User: A tyrosine on one helix of my target lies among loops from both chains of an antibody Fv. The target is a DUF5133 domain-containing protein from Streptomyces.

Target sequence: MLLPDKSVLAALLRRYRVWEQVVLADPHDPAALRRLEDLAYTLCVLMGRRTVHEAIIEAERYLATDRTVPRTADRRNRQGRS

Starting Fv: VH: QVQLVQSGAEVKKPGASVKVSCKASGYNIAEYFMNWMRQAPGQGLEWMGWIFQPFGAITYADKFQGRVTFTLDTSISTAYMELSRLRSDDTAVYYCARFGRLSSSLGLDKWGQGTLVTVSS VL: DVVMTQSPLSLPVTLGQPASISCRSSQSLLFSPGKYPLHWYLQKPGQSPQLLIYLASNRAWGVPDRFSGSGSGTDFTLKISRVEAEDVGVYYCMQTLGGHFTFGQGTKLEIK

Modelled complex:
Amino acid sequence: MLLPDKSVLAALLRRYRVWEQVVLADPHDPAALRRLEDLAYTLCVLMGRRTVHEAIIEAERYLATDRTVPRTADRRNRQGRS
Amino acid sequence: QVQLVQSGAEVKKPGASVKVSCKASGYNIAEYFMNWMRQAPGQGLEWMGWIFQPFGAITYADKFQGRVTFTLDTSISTAYMELSRLRSDDTAVYYCARFGRLSSSLGLDKWGQGTLVTVSS
Amino acid sequence: DVVMTQSPLSLPVTLGQPASISCRSSQSLLFSPGKYPLHWYLQKPGQSPQLLIYLASNRAWGVPDRFSGSGSGTDFTLKISRVEAEDVGVYYCMQTLGGHFTFGQGTKLEIK
Repeated sequence: MLLPDKSVLAALLRRYRVWEQVVLADPHDPAALRRLEDLAYTLCVLMGRRTVHEAIIEAERYLATDRTVPRTADRRNRQGRS
Repeated sequence: QVQLVQSGAEVKKPGASVKVSCKASGYNIAEYFMNWMRQAPGQGLEWMGWIFQPFGAITYADKFQGRVTFTLDTSISTAYMELSRLRSDDTAVYYCARFGRLSSSLGLDKWGQGTLVTVSS
Repeated sequence: DVVMTQSPLSLPVTLGQPASISCRSSQSLLFSPGKYPLHWYLQKPGQSPQLLIYLASNRAWGVPDRFSGSGSGTDFTLKISRVEAEDVGVYYCMQTLGGHFTFGQGTKLEIK
């Protein structure tokens, strides 16, 4: 598995958080719910997790590994994000 | 109209590599997951993995890890699948199919016509 | 990986009669309330697969309404209310939850 670009993943997480707040403020807006669910599903596929909660945890862990990741053949294609 | 047109049939010897192309038209190839599947003669469909260019993300099914490479050339709207160290049991029809965009979760709604790869000595 | 198990693997049907195909997953496919990333495909003889049903119950564009999908959790069903000659082929379910996708083994539908 080649893992996502960190800056693009961080942007996806920020977009998810924005739409999460939009939905919390107006939970009866079906278009906003659809956008939030689409972002959640994309996170699940990218992080190899079955729930958005797990996908967010994994994405945050991945973003946090920047400078501490071992240097052996490590061009962020490490597998195991489920 | 959306189309995925694949390269023609290939005959290869064991140990060789094959590179199958999948040219997309009618949509932006960079906005959808591109999936690769194969189907050995008389057998079911087998998922090989996907590439999603906006994130630089690629996933290979475990069975193909280390032998398969997916690439995209967005300038000519073409996806590629290269399978190396071919064996006779790699004889199959190989398919590309698009799946979901960044904010969508549709199934594999458009498929290429398939590319027969025959591996024989 | 999630294992998808179809039954039956061979389904002979009389024209005009209903048909039903089961697909079971080794893990729940619940993504969000009412949303299951489980899809059905038909591969007609000599053709590429075509999408019939997405997200368990939604018909793809141009698919006749005699096709319907249902199910939840780990158990999913494709139904054809009245089989026509053009329905002959192999039916596959596919799950797309998480990063690794998997197909069922296929169900060959034939007119008897």

How do the two meet?

Expert: That tyrosine is target Tyr41. The heavy chain also covers the target's N-terminal stretch and a hydrophobic patch around Val45 and Leu46, while the light chain reaches target Glu37 and Arg50. Numbering is sequential along each chain, with no antibody scheme. All structures and binding outcomes here are computed, not measured.

User: Light-chain Gly98 only grazes target Cys44, Val45, Gly48 and Arg49. Might the Gly98 to Phe design be expected to bind more poorly?

Expert: Yes, poorer binding is expected, so glycine stays. The ring lies against target Arg50, while light-chain Gln27 stops packing there and heavy-chain Leu102 loses a backbone hydrogen bond to target Thr42. The added bulk probably disturbs the surrounding fit.

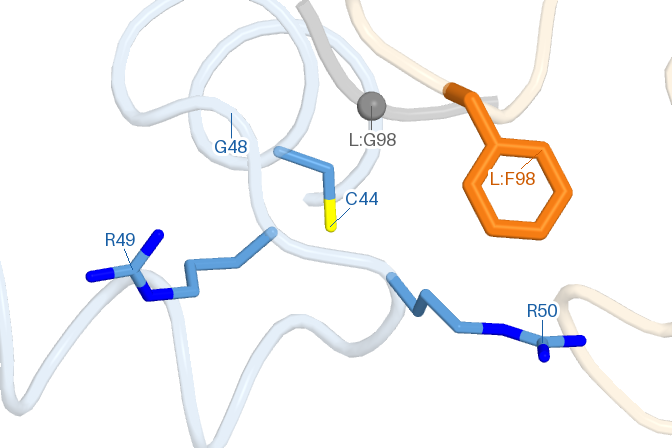
Light-chain Gly98 to Phe, with the old residue gray, the new one orange, and target Cys44, Gly48, Arg49 and Arg50 blue. Only one of the repeated predictions is pictured each time, with dashes for its possible hydrogen bonds; some don't hold up in repeat predictions, and the text doesn't count them.

User: Light-chain Phe31 rests against target Ala40, Tyr41 and Cys44. Does the Phe31 to Tyr design still hold onto the target as well as before?

Expert: No, it is predicted to hold on far less well. Of those partners the tyrosine keeps only Tyr41, and light-chain Ser32 loses its hydrogen bond to target Glu37. This largely nonpolar spot seems to have no room or partner for a hydroxyl.

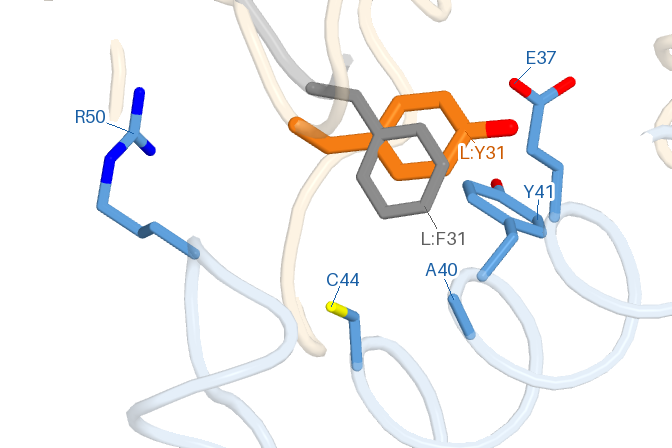
Light-chain Phe31 to Tyr, with target Glu37, Ala40, Tyr41 and Cys44.

User: Light-chain Pro37 touches target Tyr41. Should Pro37 to Val go into the affinity-maturation round?

Expert: Yes; it is predicted to boost binding, and it is carried forward. Valine still meets Tyr41, but the pose shifts. Heavy-chain Leu106 replaces Ser105 against that ring, heavy-chain Phe52 reaches target Leu46, and heavy-chain Ser103 hydrogen-bonds to target Asp38. The benefit may come from this wider resettling.

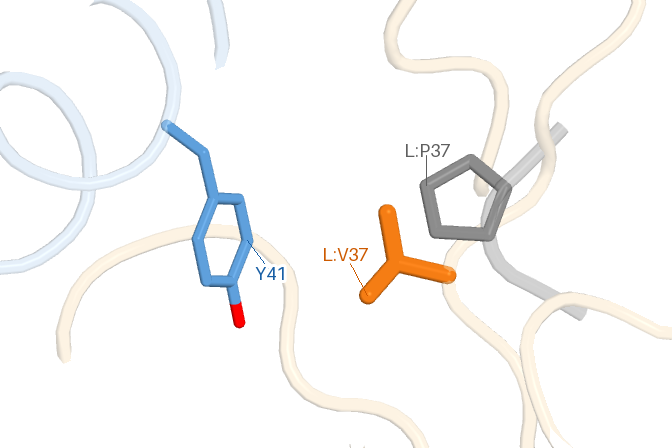
Light-chain Pro37 to Val, beside target Tyr41.

User: Light-chain Ser28 makes a backbone hydrogen bond to target Arg50. What's the verdict on Ser28 to Glu?

Expert: Neutral. Predicted binding is about level with the best design so far, so serine stays. Glutamate keeps the bond but forms no salt bridge with the arginine, suggesting that the main chain does the work here.

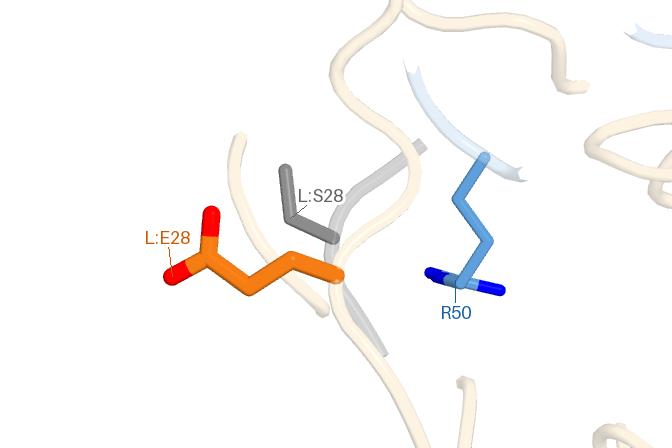
Light-chain Ser28 to Glu, beside target Arg50.

User: With valine in place, might light-chain Gly98 to Tyr be expected to weaken binding? The glycine skims target Cys44, Val45, Gly48 and Arg49.

Expert: Yes, weaker binding is expected. Tyrosine leans on target Arg49 and Arg50, the pose shifts, and light-chain Gln27 again loses its packing against Arg50. Both aromatic replacements appear to crowd a position better suited to glycine.

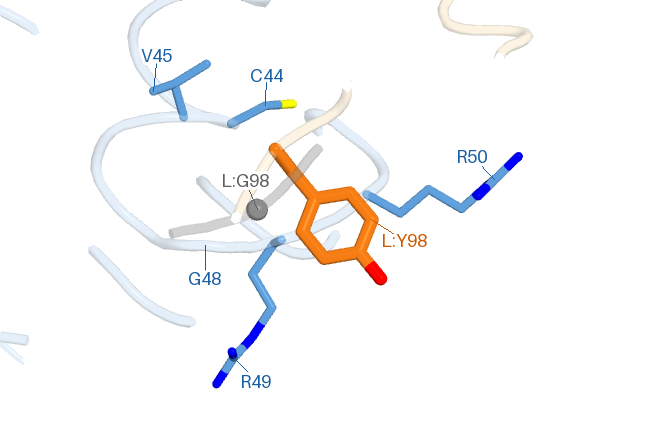
Light-chain Gly98 to Tyr, with target Cys44, Val45, Gly48, Arg49 and Arg50.

User: Heavy-chain Phe99 sits against target Tyr41. Does the Phe99 to Ala design hold on as well as before?

Expert: No, it should hold on less well. Alanine makes no lasting contact with the target, and heavy-chain Ser103 loses its hydrogen bond to target Asp38. A methyl group is probably too short to fill the space beside Tyr41.

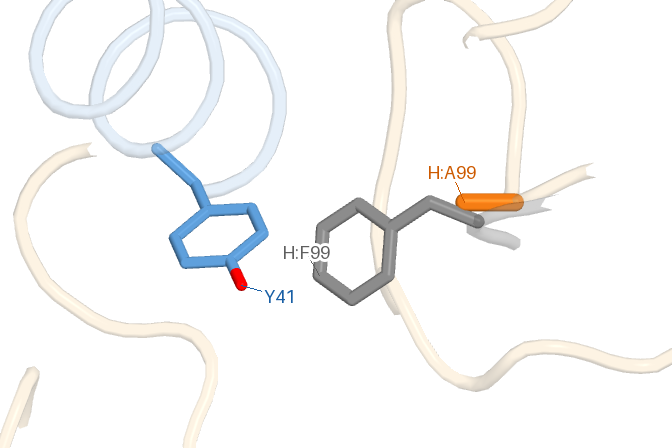
Heavy-chain Phe99 to Ala, with target Tyr41.

User: Light-chain Leu97 lies along target Arg50. Should Leu97 to Asn go into the maturation round?

Expert: No; it is predicted to undermine binding. Asparagine still touches Arg50 and adds a backbone hydrogen bond to it, but light-chain Gln27 no longer packs there. Leucine may be the better companion for the hydrocarbon part of the arginine side chain.

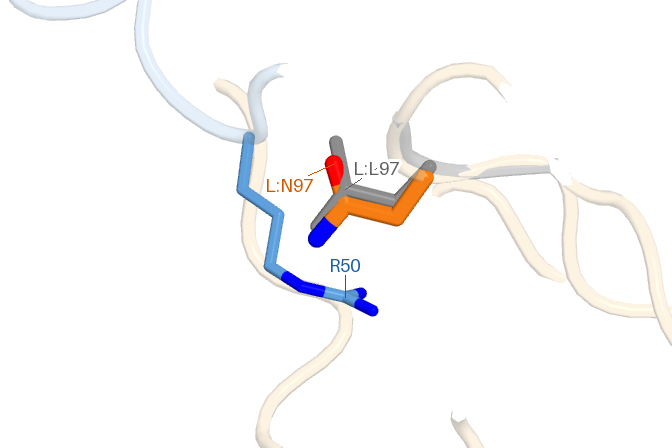
Light-chain Leu97 to Asn near target Arg50, with the old binder overlaid on the new pose.

User: What's the verdict on light-chain Ser28 to Thr, where the backbone bonds to target Arg50?

Expert: Neutral, with computed binding essentially unchanged, so serine remains. The bond survives, as it does with glutamate, which again suggests the side chain matters little. Heavy-chain Phe33 and Phe52 lose touch with target Leu46 at no evident cost.

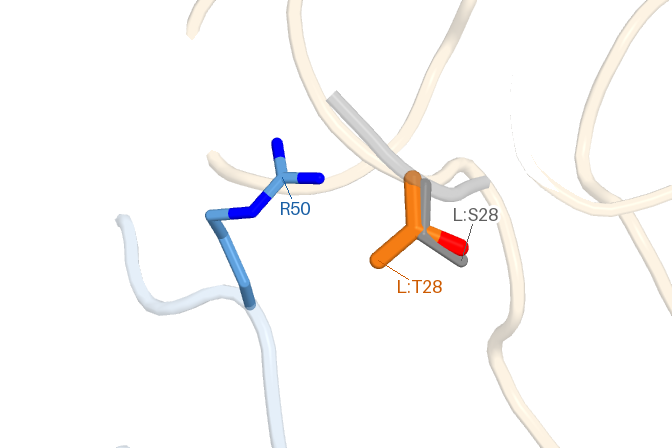
Light-chain Ser28 to Thr, beside target Arg50.

User: Might heavy-chain Phe99 to Leu, replacing the ring that meets target Tyr41, be expected to give poorer binding?

Expert: No; it should bind better, and it joins light-chain Val37 in the best design so far. Leucine keeps the Tyr41 contact while the pose shifts. Taken with alanine, this suggests the position needs a hydrophobic side chain long enough to reach the tyrosine, with leucine fitting more easily than a rigid ring.

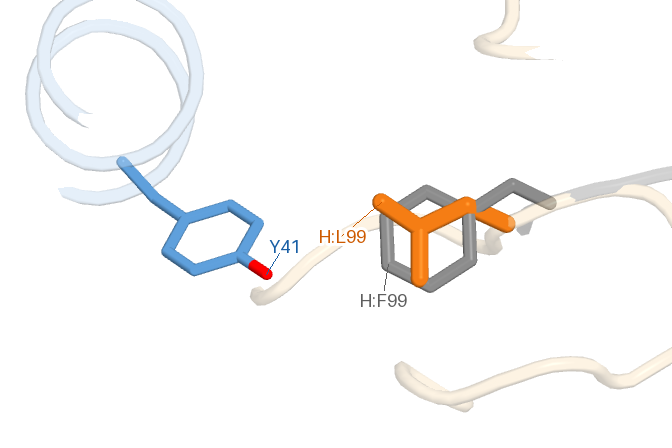
Heavy-chain Phe99 to Leu, with target Tyr41.

User: Light-chain His100 has no consistent contact with the target. Does the His100 to Ser design still hold on as well?

Expert: Yes, about as well in the predictions, and histidine is kept. Serine finds no steady partner either, which probably explains the indifference, although heavy-chain Leu102 stops packing against target Asp38.

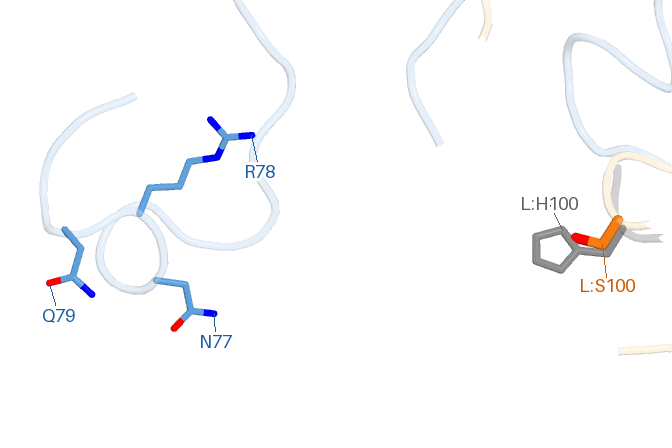
Light-chain His100 to Ser, with target Asn77, Arg78 and Gln79.

User: Heavy-chain Pro54 also lacks a stable target contact. Should Pro54 to Glu go into the maturation round?

Expert: Yes; modelled binding improves, making this the best design so far. Glutamate itself only brushes target Val8 and Arg15. Its neighbour, heavy-chain Phe55, gains packing against target Val8 and Leu9 and a backbone hydrogen bond with target Asp5. Removing proline's constraint may let the loop seat that ring better.

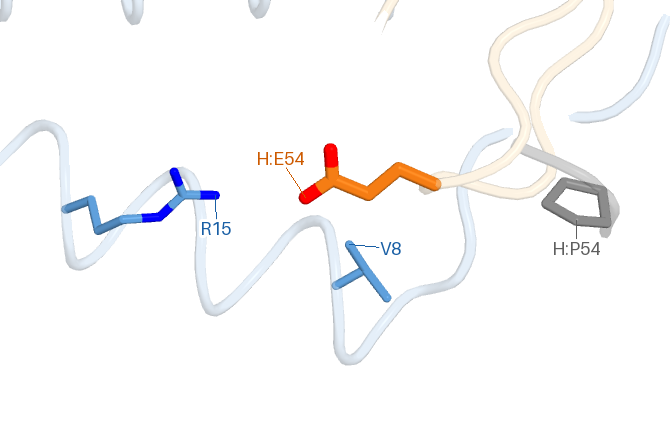
Heavy-chain Pro54 to Glu near target Val8 and Arg15, with the old binder overlaid on the new pose.

User: Heavy-chain Phe55 now nestles among target Pro4, Val8, Leu9, Leu12, Thr42 and Leu46, besides bonding to Asp5. What's the verdict on Phe55 to Leu?

Expert: Unfavourable, with weaker predicted binding. Leucine reaches only Val8 and Leu46, and the Asp5 bond disappears. Heavy-chain Arg101 also loses its salt bridge with target Asp38, though heavy-chain Ser103 gains hydrogen bonds there. Leucine seems too small to span this broad hydrophobic patch.

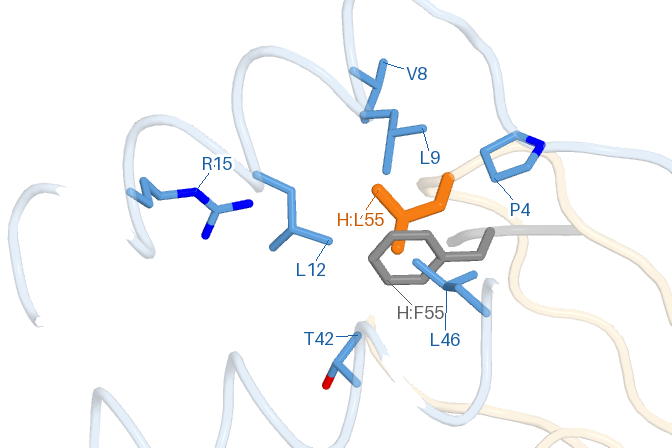
Heavy-chain Phe55 to Leu, with target Pro4, Val8, Leu9, Leu12, Thr42 and Leu46.

User: In that same patch, might the heavy-chain Phe55 to Tyr design be expected to bind more poorly?

Expert: No; binding should be similar, and phenylalanine stays. Tyrosine keeps the backbone bond with target Asp5 and contacts Val8, Leu12, Thr42 and Leu46, though not Pro4 or Leu9. An aromatic ring appears to be what counts, and a hydroxyl is tolerated here, unlike at light-chain position 31.

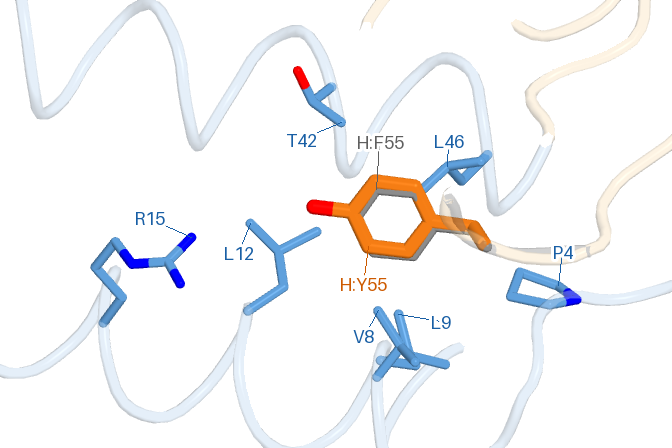
Heavy-chain Phe55 to Tyr, with target Pro4, Val8, Leu9, Leu12, Thr42 and Leu46.

User: Heavy-chain Trp50 covers target Val45 and Leu46. Does the Trp50 to Met design hold on as well as before?

Expert: No, its predicted hold is much weaker. Methionine touches only Val45. Elsewhere, heavy-chain Phe55, Ala57 and Ser103 lose their packing against target Leu9, Pro4 and Asp38, respectively. The broad, rigid indole probably both covers the patch and braces nearby loops, which a slender, flexible side chain would do poorly.

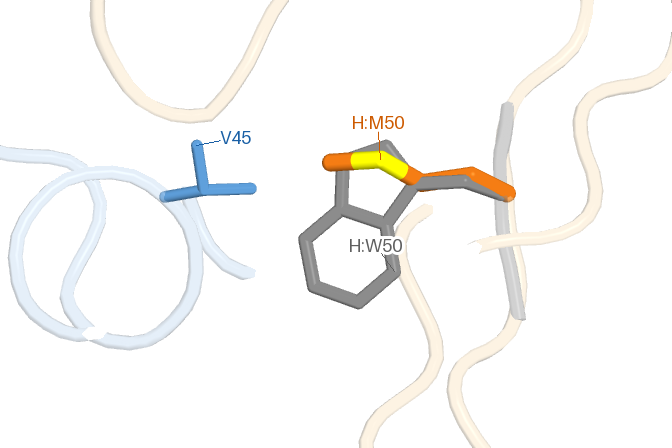
Heavy-chain Trp50 to Met near target Val45, with the old binder overlaid on the new pose.

User: Heavy-chain Ser103 rests against target Asp38. Should Ser103 to Asn go into the maturation round?

Expert: Optional; predicted binding seems unaffected, and the mutation is left out. Asparagine scarcely reaches Asp38, heavy-chain Arg101 stops packing there, and heavy-chain Phe55 loses target Thr42. These particular contacts may contribute little.

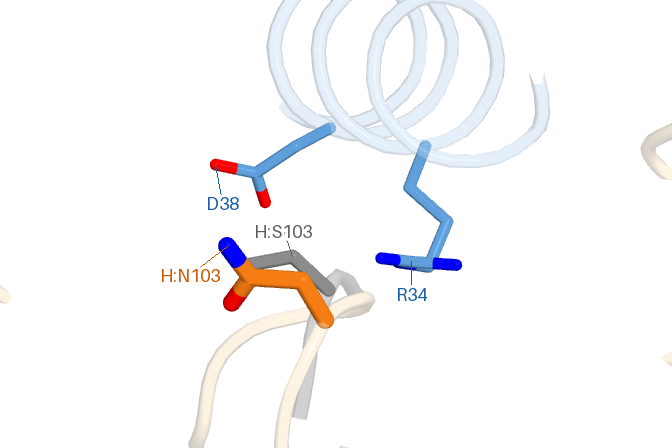
Heavy-chain Ser103 to Asn, with target Arg34 and Asp38.

User: Heavy-chain Leu102 contacts target Glu37, Asp38 and Tyr41, with a backbone hydrogen bond to Asp38. What's the verdict on Leu102 to Pro?

Expert: Neutral. Expected binding is about the same, so leucine stays. Proline still meets Asp38 and Tyr41 but loses Glu37 and the hydrogen bond, and the heavy-chain Arg101 salt bridge goes too. New hydrogen bonds from heavy-chain Ser103 to target Asp38 may compensate.

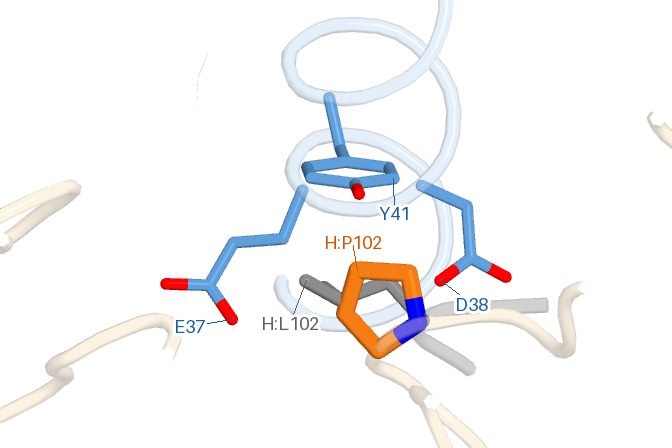
Heavy-chain Leu102 to Pro, with target Glu37, Asp38 and Tyr41.

User: Heavy-chain Gly56 lightly brushes target Leu2 and Leu3. Might the Gly56 to Phe design be expected to bind more poorly?

Expert: No; binding should be much the same, and glycine is retained. The ring meets target Asp5 and the C-terminal Ser82. Both are polar and the tail is probably mobile, so they may offer a hydrophobic ring little.

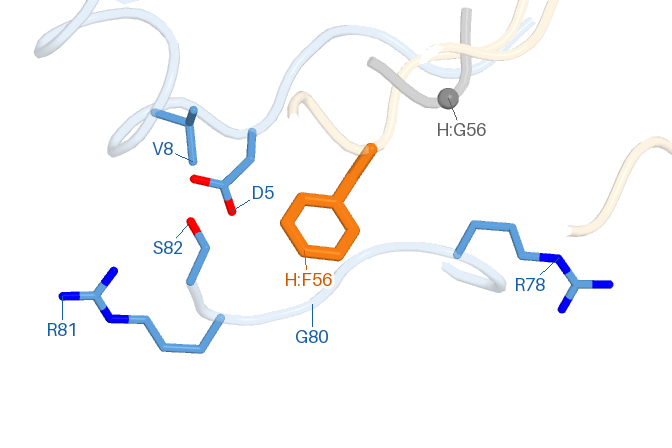
Heavy-chain Gly56 to Phe, with target Asp5, Val8, Arg78, Gly80, Arg81 and Ser82.

User: Heavy-chain Glu54 just reaches target Val8 and Arg15. Does the Glu54 to Arg design still hold on as well?

Expert: Yes, it is predicted to hold on about as well, and glutamate stays. Arginine puts a positive charge near target Arg15 without a clear penalty. Since either charge serves, glutamate's advantage over proline more likely comes from freeing the backbone than from attraction to Arg15.

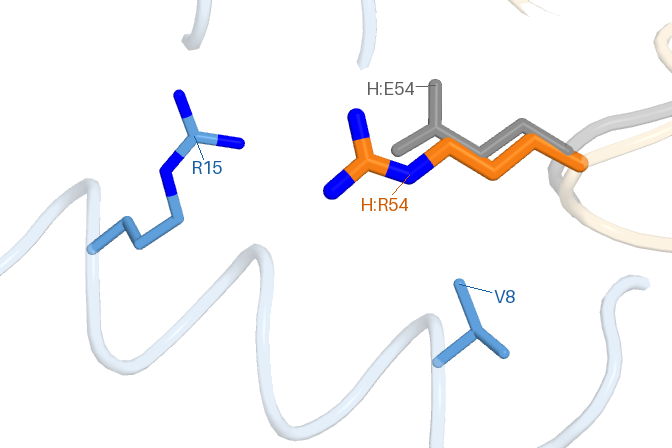
Heavy-chain Glu54 to Arg near target Val8 and Arg15, with the old binder overlaid on the new pose.

User: Which design is best overall?

Expert: The one combining light-chain Pro37 to Val with heavy-chain Phe99 to Leu and Pro54 to Glu. It is predicted to bind far better than the starting Fv, and its interface is modelled with confidence.

Its sequence: VH: QVQLVQSGAEVKKPGASVKVSCKASGYNIAEYFMNWMRQAPGQGLEWMGWIFQEFGAITYADKFQGRVTFTLDTSISTAYMELSRLRSDDTAVYYCARLGRLSSSLGLDKWGQGTLVTVSS VL: DVVMTQSPLSLPVTLGQPASISCRSSQSLLFSPGKYVLHWYLQKPGQSPQLLIYLASNRAWGVPDRFSGSGSGTDFTLKISRVEAEDVGVYYCMQTLGGHFTFGQGTKLEIK

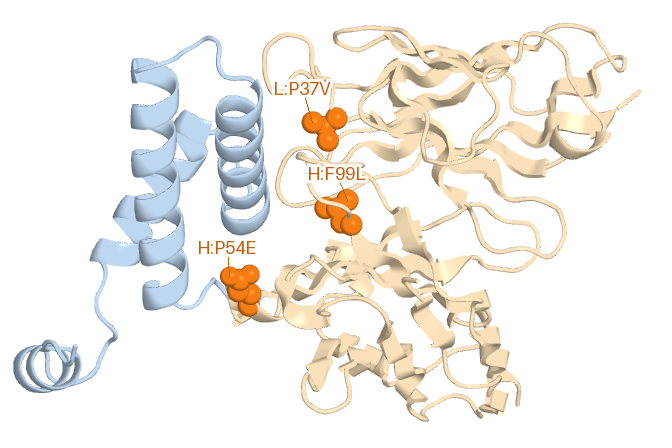
The whole final complex, with the target pale blue, the binder pale orange and the side chains that differ from the start as orange spheres.

User: What does this target want from a binder?

Expert: The predictions favor a close hydrophobic collar around target Tyr41: light-chain Phe31 and Val37, and heavy-chain Leu99, Leu102 and Leu106, with light-chain Thr96 supplying hydrogen bonds. They also favor large aromatics on the neighbouring patch, with heavy-chain Trp50 over target Val45 and Leu46, and Phe or Tyr at heavy-chain position 55 against target Val8, Leu12 and Leu46. Position 54 beside it does well with either glutamate or arginine.

At the modelled rim, light-chain Lys35 pairs with target Glu37, heavy-chain Arg101 pairs with target Asp38, and light-chain Gln27 and Leu97 lie against target Arg50. Light-chain positions 28 and 100 and heavy-chain positions 56, 102 and 103 tolerate the mutations tried.

In the light chain, the predictions argue against tyrosine at 31, proline at 37, asparagine at 97 and aromatic bulk in place of Gly98. In the heavy chain, they argue against shrinking the aromatics at 50 and 55, proline at 54, and a side chain at 99 too short to reach target Tyr41.